The target is a site-specific integrase from Enterobacteriaceae.

Target sequence: MEWLRFLEVAGQADIRTRFMLALAYDCGLRREELCTVATGDIDPSQRLLTVRAEHTKNRFGRVVPYSPVTGELYTAWLTERRML

Starting binder sequence: SELGLIANIIFEIIMLPDENYAKEAEKKINELEKEIKKAGVSDTILSLYQDLRNIFDENPDDIDAVFDALVKLGGKVLHALANQ

Here is the predicted structure of the unmutated complex.
């Protein structure tokens, strides 16, 4: 929950917020899984998310595709970060 | 935009800490209802909001069930927003 609490404090994560919600929707993420997503888990060229086994209740990792809309949000988020 | 505001409220509920969840979530779901009624959303989004409300009213402490309903609703809101 530390990353998500950081977003609440920062108050400026509108594009990041939209990306995370879209990702959870597309990939059917549980709350715990969403809270632990790192950029290293995302392959934007193929629009694949790796959900690591240590963050799942079933102890099975999985690779899940996400939609082009979510991909556009991810790209927008990364562009915003670079402008910092 | 009104859909953007709705998405932000949905994410705020998702991000609520477990402590006092039911009380804080109710406040935000009431705010969400006002914005959904004001925005003139699609029948699909309205139906998903009604599902969220029913799930919450039945058991406001079931954070995981409320999360699942929020993600379904929020994902549809974000996809509608992307098509504006």
């Amino acid at each position: 929950m530390e990353w998500l609490r950081f977003l609440e404090v920062a108050g400026q994560a509108d594009i990041r917020t939209r990306f995370m919600l879209a990702l959870a929707y597309d990939c059917g993420l549980r709350r715990e899984e969403l809270c632990t997503v790192a950029t290293g888990d995302i392959d934007p060229s193929q629009r694949l998310l790796t959900v690591r086994a240590e963050h799942t209740k079933n102890r099975f990792g999985r690779v899940v595709p996400y939609s082009p809309v979510t991909g556009e949000l991810y790209t927008a988020w990364l562009t915003e970060r670079r402008m910092l | 935009s009104e859909l953007g505001l709705i998405a932000n409220i949905i994410f705020e509920i998702i991000m609520l800490p477990d402590e006092n969840y039911a009380k804080e979530a109710e406040k935000k779901i009431n705010e969400l209802e006002k914005e959904i009624k004001k925005a003139g959303v699609s029948d699909t989004i309205l139906s998903l909001y009604q599902d969220l409300r029913n799930i919450f009213d039945e058991n406001p402490d079931d954070i995981d069930a409320v999360f699942d309903a929020l993600v379904k609703l929020g994902g549809k809101v974000l996809h509608a927003l992307a098509n504006q």

Every structure and every effect on binding described here comes from computation rather than experiment.

## Variant 1: F67Y

Binder F67, in helix 4, rests against target R30, R31 and L34. Is predicted binding diminished by F67Y?

Prediction: No, it is enhanced, and this variant becomes the parent. Y67 keeps R30 and R31 and hydrogen-bonds to the backbone of target L29. The pose shifts, and binder N8 loses its hydrogen bond to target D14. The added hydroxyl probably helps by anchoring the ring.

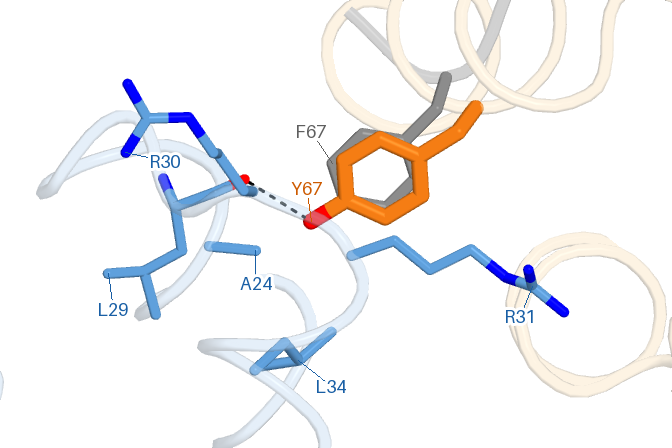
F67Y beside target L29, R30, R31 and L34, with the old side chain gray, the new one orange and target residues blue. Throughout, dashed lines are the polar contacts of just the one model drawn; the description keeps to bonds found in a majority of the models.

## Variant 2: A82G

Binder A82, late in helix 4, touches target V69. Is there reason to worry that A82G might wreck binding?

Prediction: No, it seems to leave binding alone, and the parent stays. G82 makes no lasting contact with the target, so the alanine methyl appears to contribute little.

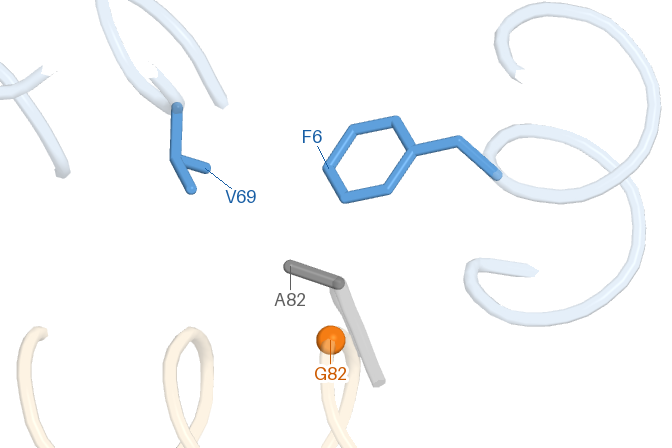
A82G near target F6 and V69.

## Variant 3: F11H

Binder F11, in helix 1, lies against target T17, M20 and L21. Does F11H strengthen the modelled hold on the target?

Prediction: No, binding gets weaker, and F11 is kept. H11 hydrogen-bonds to target T17 but loses M20 and L21, while binder A82 leaves target V69. A polar ring seems a poor trade for nonpolar contact here.

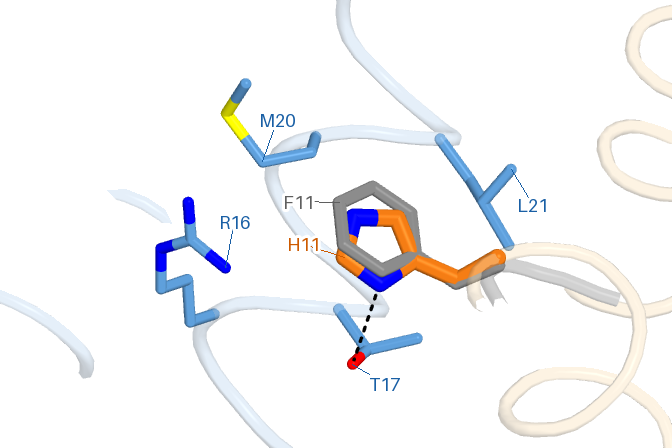
F11H beside target T17, M20 and L21.

## Variant 4: H79Y

In the parent, H79 of helix 4 only grazes target Y25. Is H79Y an improvement or a regression in predicted binding?

Prediction: An improvement, and it is carried forward. Y79 settles against target Y25 and V69 and hydrogen-bonds to D26 and S67. Tyrosine's longer reach likely lets its ring cover nonpolar surface while its hydroxyl finds polar partners.

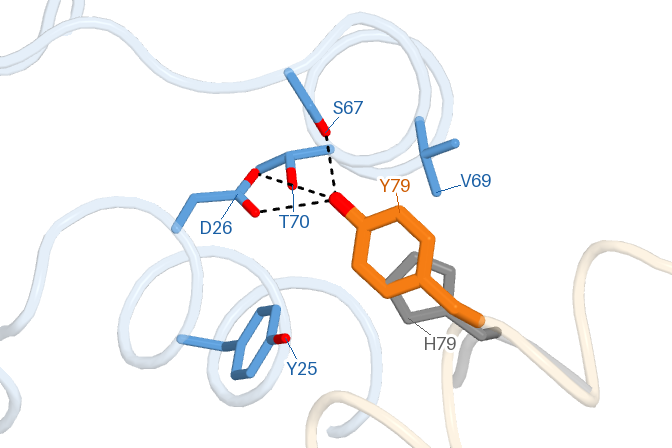
H79Y among target Y25, D26, S67 and V69.

## Variant 5: K76E

Binder K76, in helix 4, brushes target Y25. Is any binding benefit expected from K76E?

Prediction: None. It is a liability, and the parent stays. E76 gains a hydrogen bond to target Y25, so the contacts do not explain the decline.

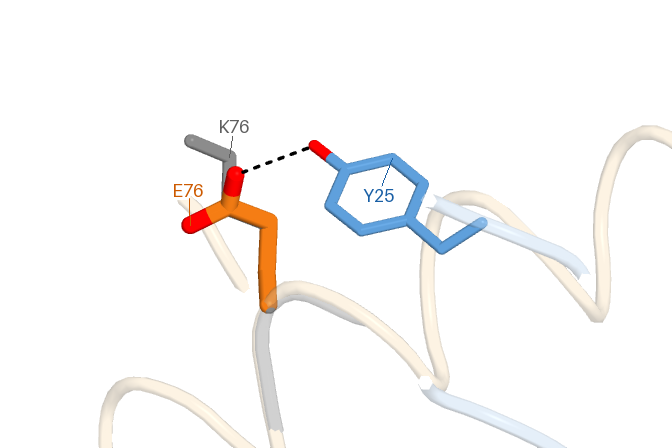
K76E beside target Y25, with the old binder overlaid on the new pose.

## Variant 6: F11I/K76E/L81E

Binder F11 contacts target T17 and M20, K76 brushes Y25, and L81 in helix 4 leans on R18. How does F11I/K76E/L81E bind in the model, compared with the parent?

Prediction: It binds more tightly, and all three substitutions are carried forward. I11 meets target T17, R18 and L21, E76 lies against Y25 and hydrogen-bonds to it, and E81 forms a salt bridge with R18. The binder's G4 backbone and N8 also hydrogen-bond to target R18, while binder Y67 gains contact with target L34 and loses packing against L29.

The network around target R18 is a plausible source of the gain. No single substitution can take the credit, and K76E alone was unfavorable.

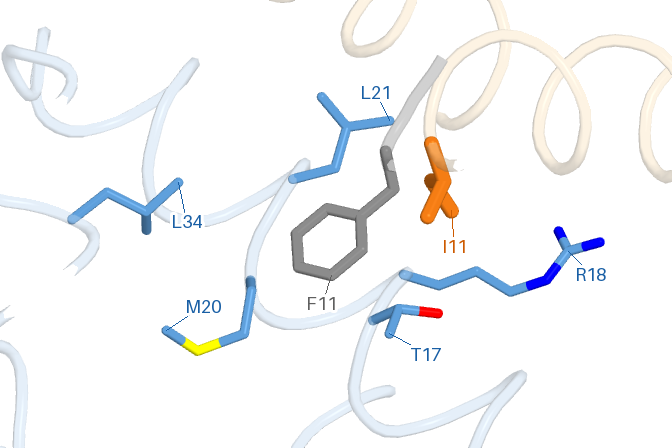
F11I beside target T17, R18, M20 and L21.

## Variant 7: L16K/D18G/E76D

In a binder loop, L16 skims target R31 and D18 forms a salt bridge with it. Binder E76 contacts target Y25. Is predicted binding diminished by L16K/D18G/E76D?

Prediction: Yes, diminished, and the parent stays. K16 and G18 make no steady contact, and the shorter D76 keeps only the hydrogen bond to target Y25. The pose shifts, parting binder G4, N8 and I11 from target R18. The lost salt bridge may matter, but the effects cannot be separated.

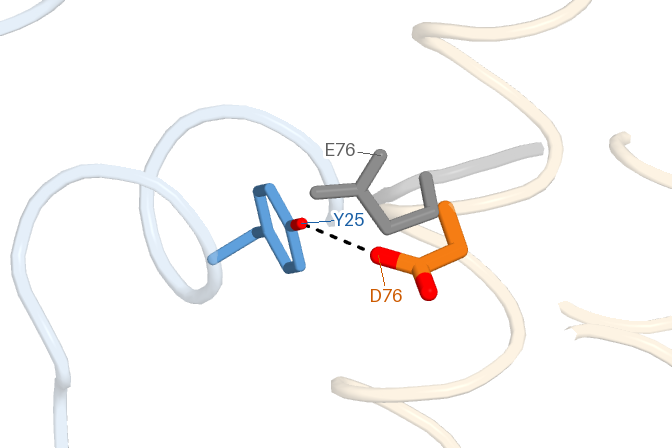
E76D beside target Y25.

## Variant 8: D18H/D64E/V71A

Binder D18 pairs with target R31. In helix 4, D64 sits near the like-charged target E32, and V71 nestles against A24 and Y25. Might D18H/D64E/V71A wreck binding?

Prediction: Yes, binding is expected to worsen greatly, and the parent stays. H18 replaces the salt bridge with a hydrogen bond to target R31, E64 lies along R31, and A71 scarcely reaches L21 and Y25. Weaker charge pairing and lost nonpolar bulk could both contribute.

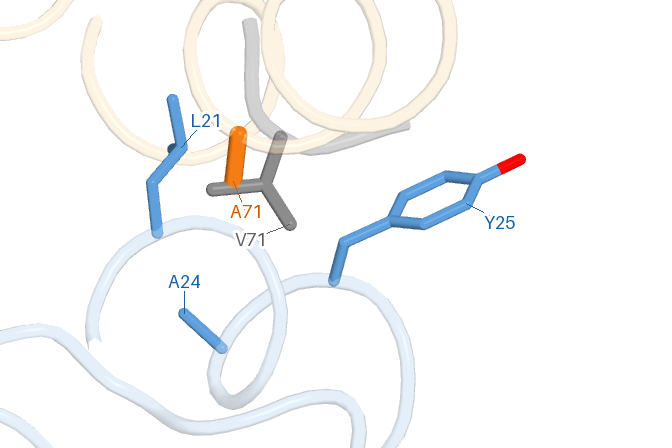
V71A near target L21, A24 and Y25.

## Variant 9: V66T

Binder V66, in helix 4, has no steady contact with the target. Does V66T strengthen the modelled hold?

Prediction: No, binding stays roughly where it was, and V66 is kept. T66 also makes no lasting contact, which probably explains why a similarly sized polar residue matters little.

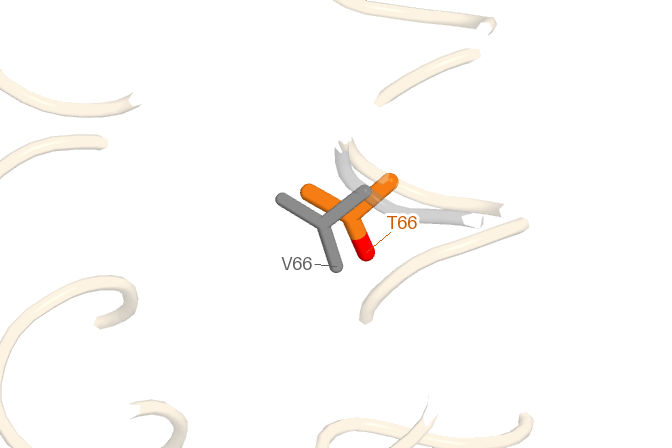
V66T, with no target residue close enough to draw.

## Variant 10: N8D

Binder N8, in helix 1, hydrogen-bonds to target R18. Is N8D an improvement or a regression in predicted binding?

Prediction: Neither. It performs on par, and N8 is kept. D8 forms a salt bridge with target R18. That arginine already pairs with binder E81, so another negative charge may add little.

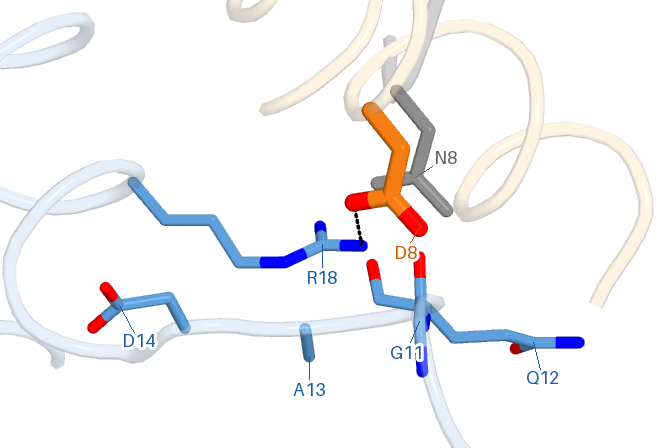
N8D near target D14 and R18.

## Variant 11: Y67F/L70Y/L78V

Along helix 4, binder Y67 hydrogen-bonds to the target L29 backbone and contacts R30, R31 and L34. Binder L70 grazes target L21, and L78 fits against R18, L21 and A22. Is any binding benefit expected from Y67F/L70Y/L78V?

Prediction: None. The combination is a liability, and the parent stays. F67 loses the hydrogen bond and target L34, Y70 finds no steady partner, and V78 no longer reaches A22. Binder I11 and A82 also lose target R18 and V69, respectively. Removing the hydroxyl reverses the gain of variant 1 and likely contributes, though the other substitutions may too.

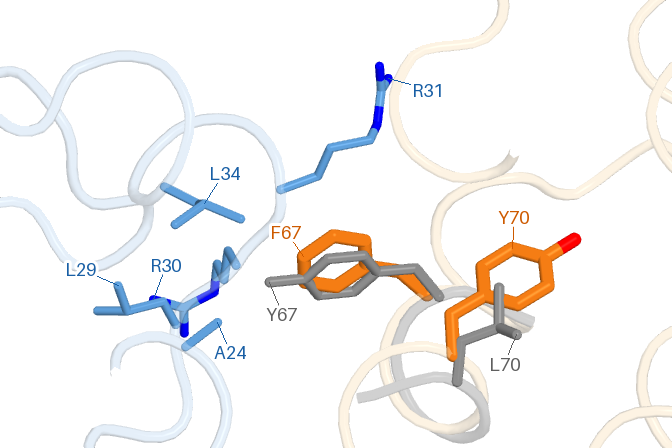
Y67F/L70Y with target L29, R30, R31 and L34.

## Variant 12: M15Q

Binder M15, in helix 1, rests on target W3 and T17. How does M15Q bind in the model, compared with the parent?

Prediction: It binds more tightly and becomes the parent. Q15 makes only glancing contact with target L7 and T17, so the contacts offer no clear reason for the gain.

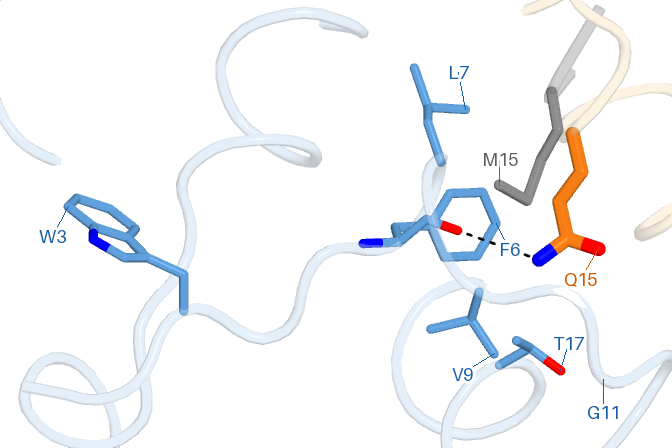
M15Q near target W3, L7 and T17.

## Variant 13: E12K/G75D/E76M

Binder E12, in helix 1, has no steady target contact. In helix 4, G75 lightly touches target L21 and Y25, and E76 lies against Y25 and hydrogen-bonds to it. Is predicted binding diminished by E12K/G75D/E76M?

Prediction: Yes, greatly, and the parent stays. D75 presses on target Y25, while K12 and M76 make no lasting contact. The pose shifts: binder G4, N8 and I11 leave target R18, with N8 turning to D14 and T17, and I11 to M20. Crowding at position 75 is one possible cause.

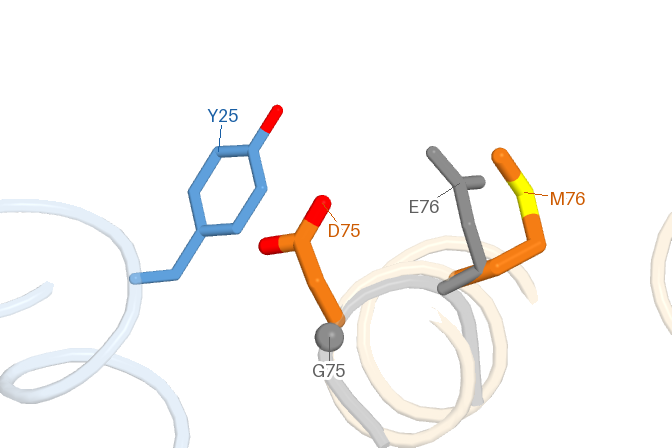
G75D/E76M beside target Y25, with the old binder overlaid on the new pose.

## Variant 14: G75A

Binder G75 sits just within reach of target L21 and Y25. Is there reason to worry about G75A?

Prediction: Yes, binding is expected to worsen sharply, and G75 is kept. A75 meets target Y25, the pose shifts, and binder G4, N8 and I11 again lose target R18. New contacts with target Q12, T17 and M20 do not compensate. Even a methyl seems too large here, which supports crowding as a factor in variant 13.

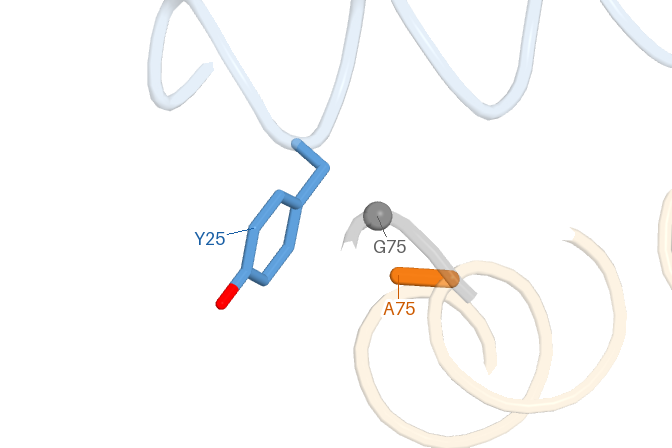
G75A beside target Y25.

## Variant 15: E81W

Binder E81 forms a salt bridge with target R18. Does E81W strengthen the modelled hold?

Prediction: No, binding gets much weaker, and the parent stays. W81 lies against target D14 and R18 but cannot pair charges. The pose shifts, and helix 1 trades its contacts with target R18 for new ones with T17 and M20. Lost charge and added bulk probably both hurt.

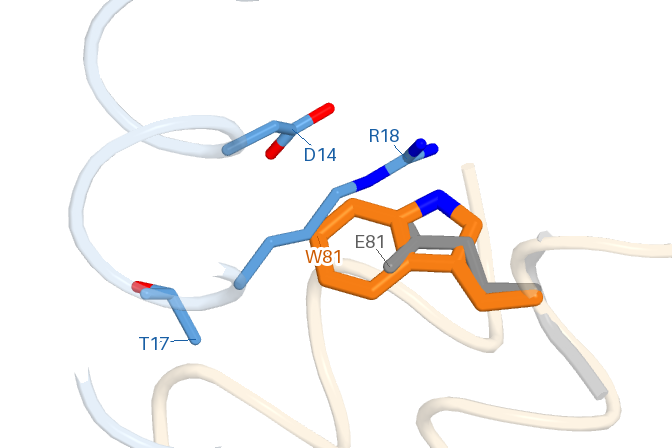
E81W beside target D14, T17 and R18, with the old binder overlaid on the new pose.

## Variant 16: E81V

The parent still has E81 paired with target R18. Is E81V an improvement or a regression in predicted binding?

Prediction: A regression, though milder than E81W, and E81 is kept. V81 makes no steady target contact. Both replacements remove the salt bridge, suggesting that it matters in itself.

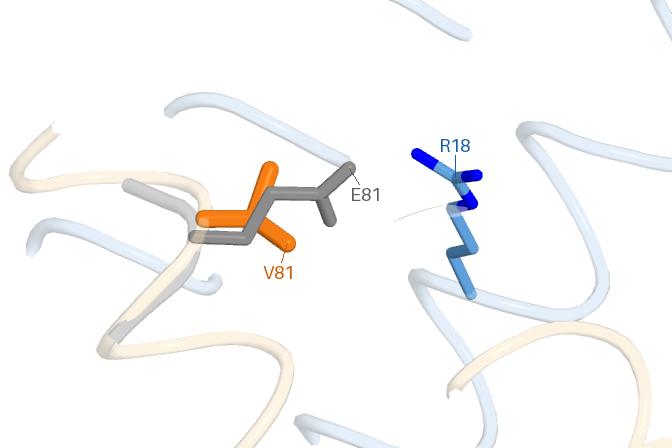
E81V near target R18.

## What the target favors

The best design is variant 12, which carries F11I/M15Q/F67Y/K76E/H79Y/L81E. It is predicted to bind far better than the starting binder, with a confidently modelled interface.

Final binder sequence: SELGLIANIIIEIIQLPDENYAKEAEKKINELEKEIKKAGVSDTILSLYQDLRNIFDENPDDIDAVYDALVKLGGEVLYAEANQ

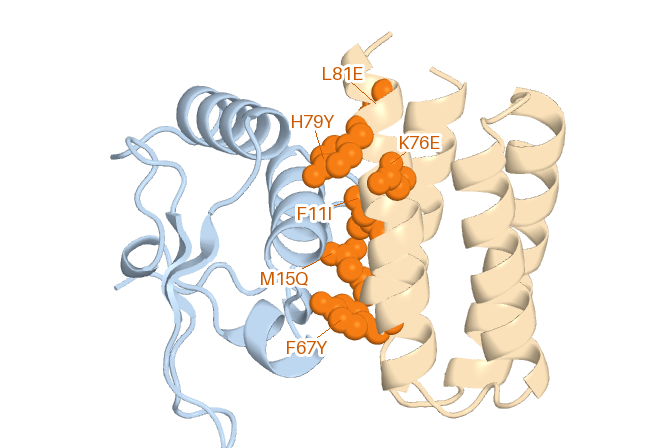
The final complex, with the target pale blue, the binder pale orange and side chains that differ from the start as orange spheres.

The predictions favor a helix 4 with tyrosines at binder positions 67 and 79, where rings pack and hydroxyls reach the target L29 backbone and D26, respectively. Nonpolar I11, V71 and L78 cover the surface around target L21, although their contributions were not isolated. Glycine is favored at binder position 75, apparently allowing a close approach to target Y25.

The target's arginines appear to want acidic partners: binder E81 for R18, supported by the G4 backbone and either asparagine or aspartate at position 8, and probably binder D18 for R31. Glutamine is preferred to methionine at position 15 for unclear reasons, and E76 appears in a better design only alongside other substitutions. Positions 66 and 82 tolerate the small changes tried.

The predictions argue against added bulk at binder position 75, histidine at 11, nonpolar replacements for E81, and changes that pull helix 1 away from target R18.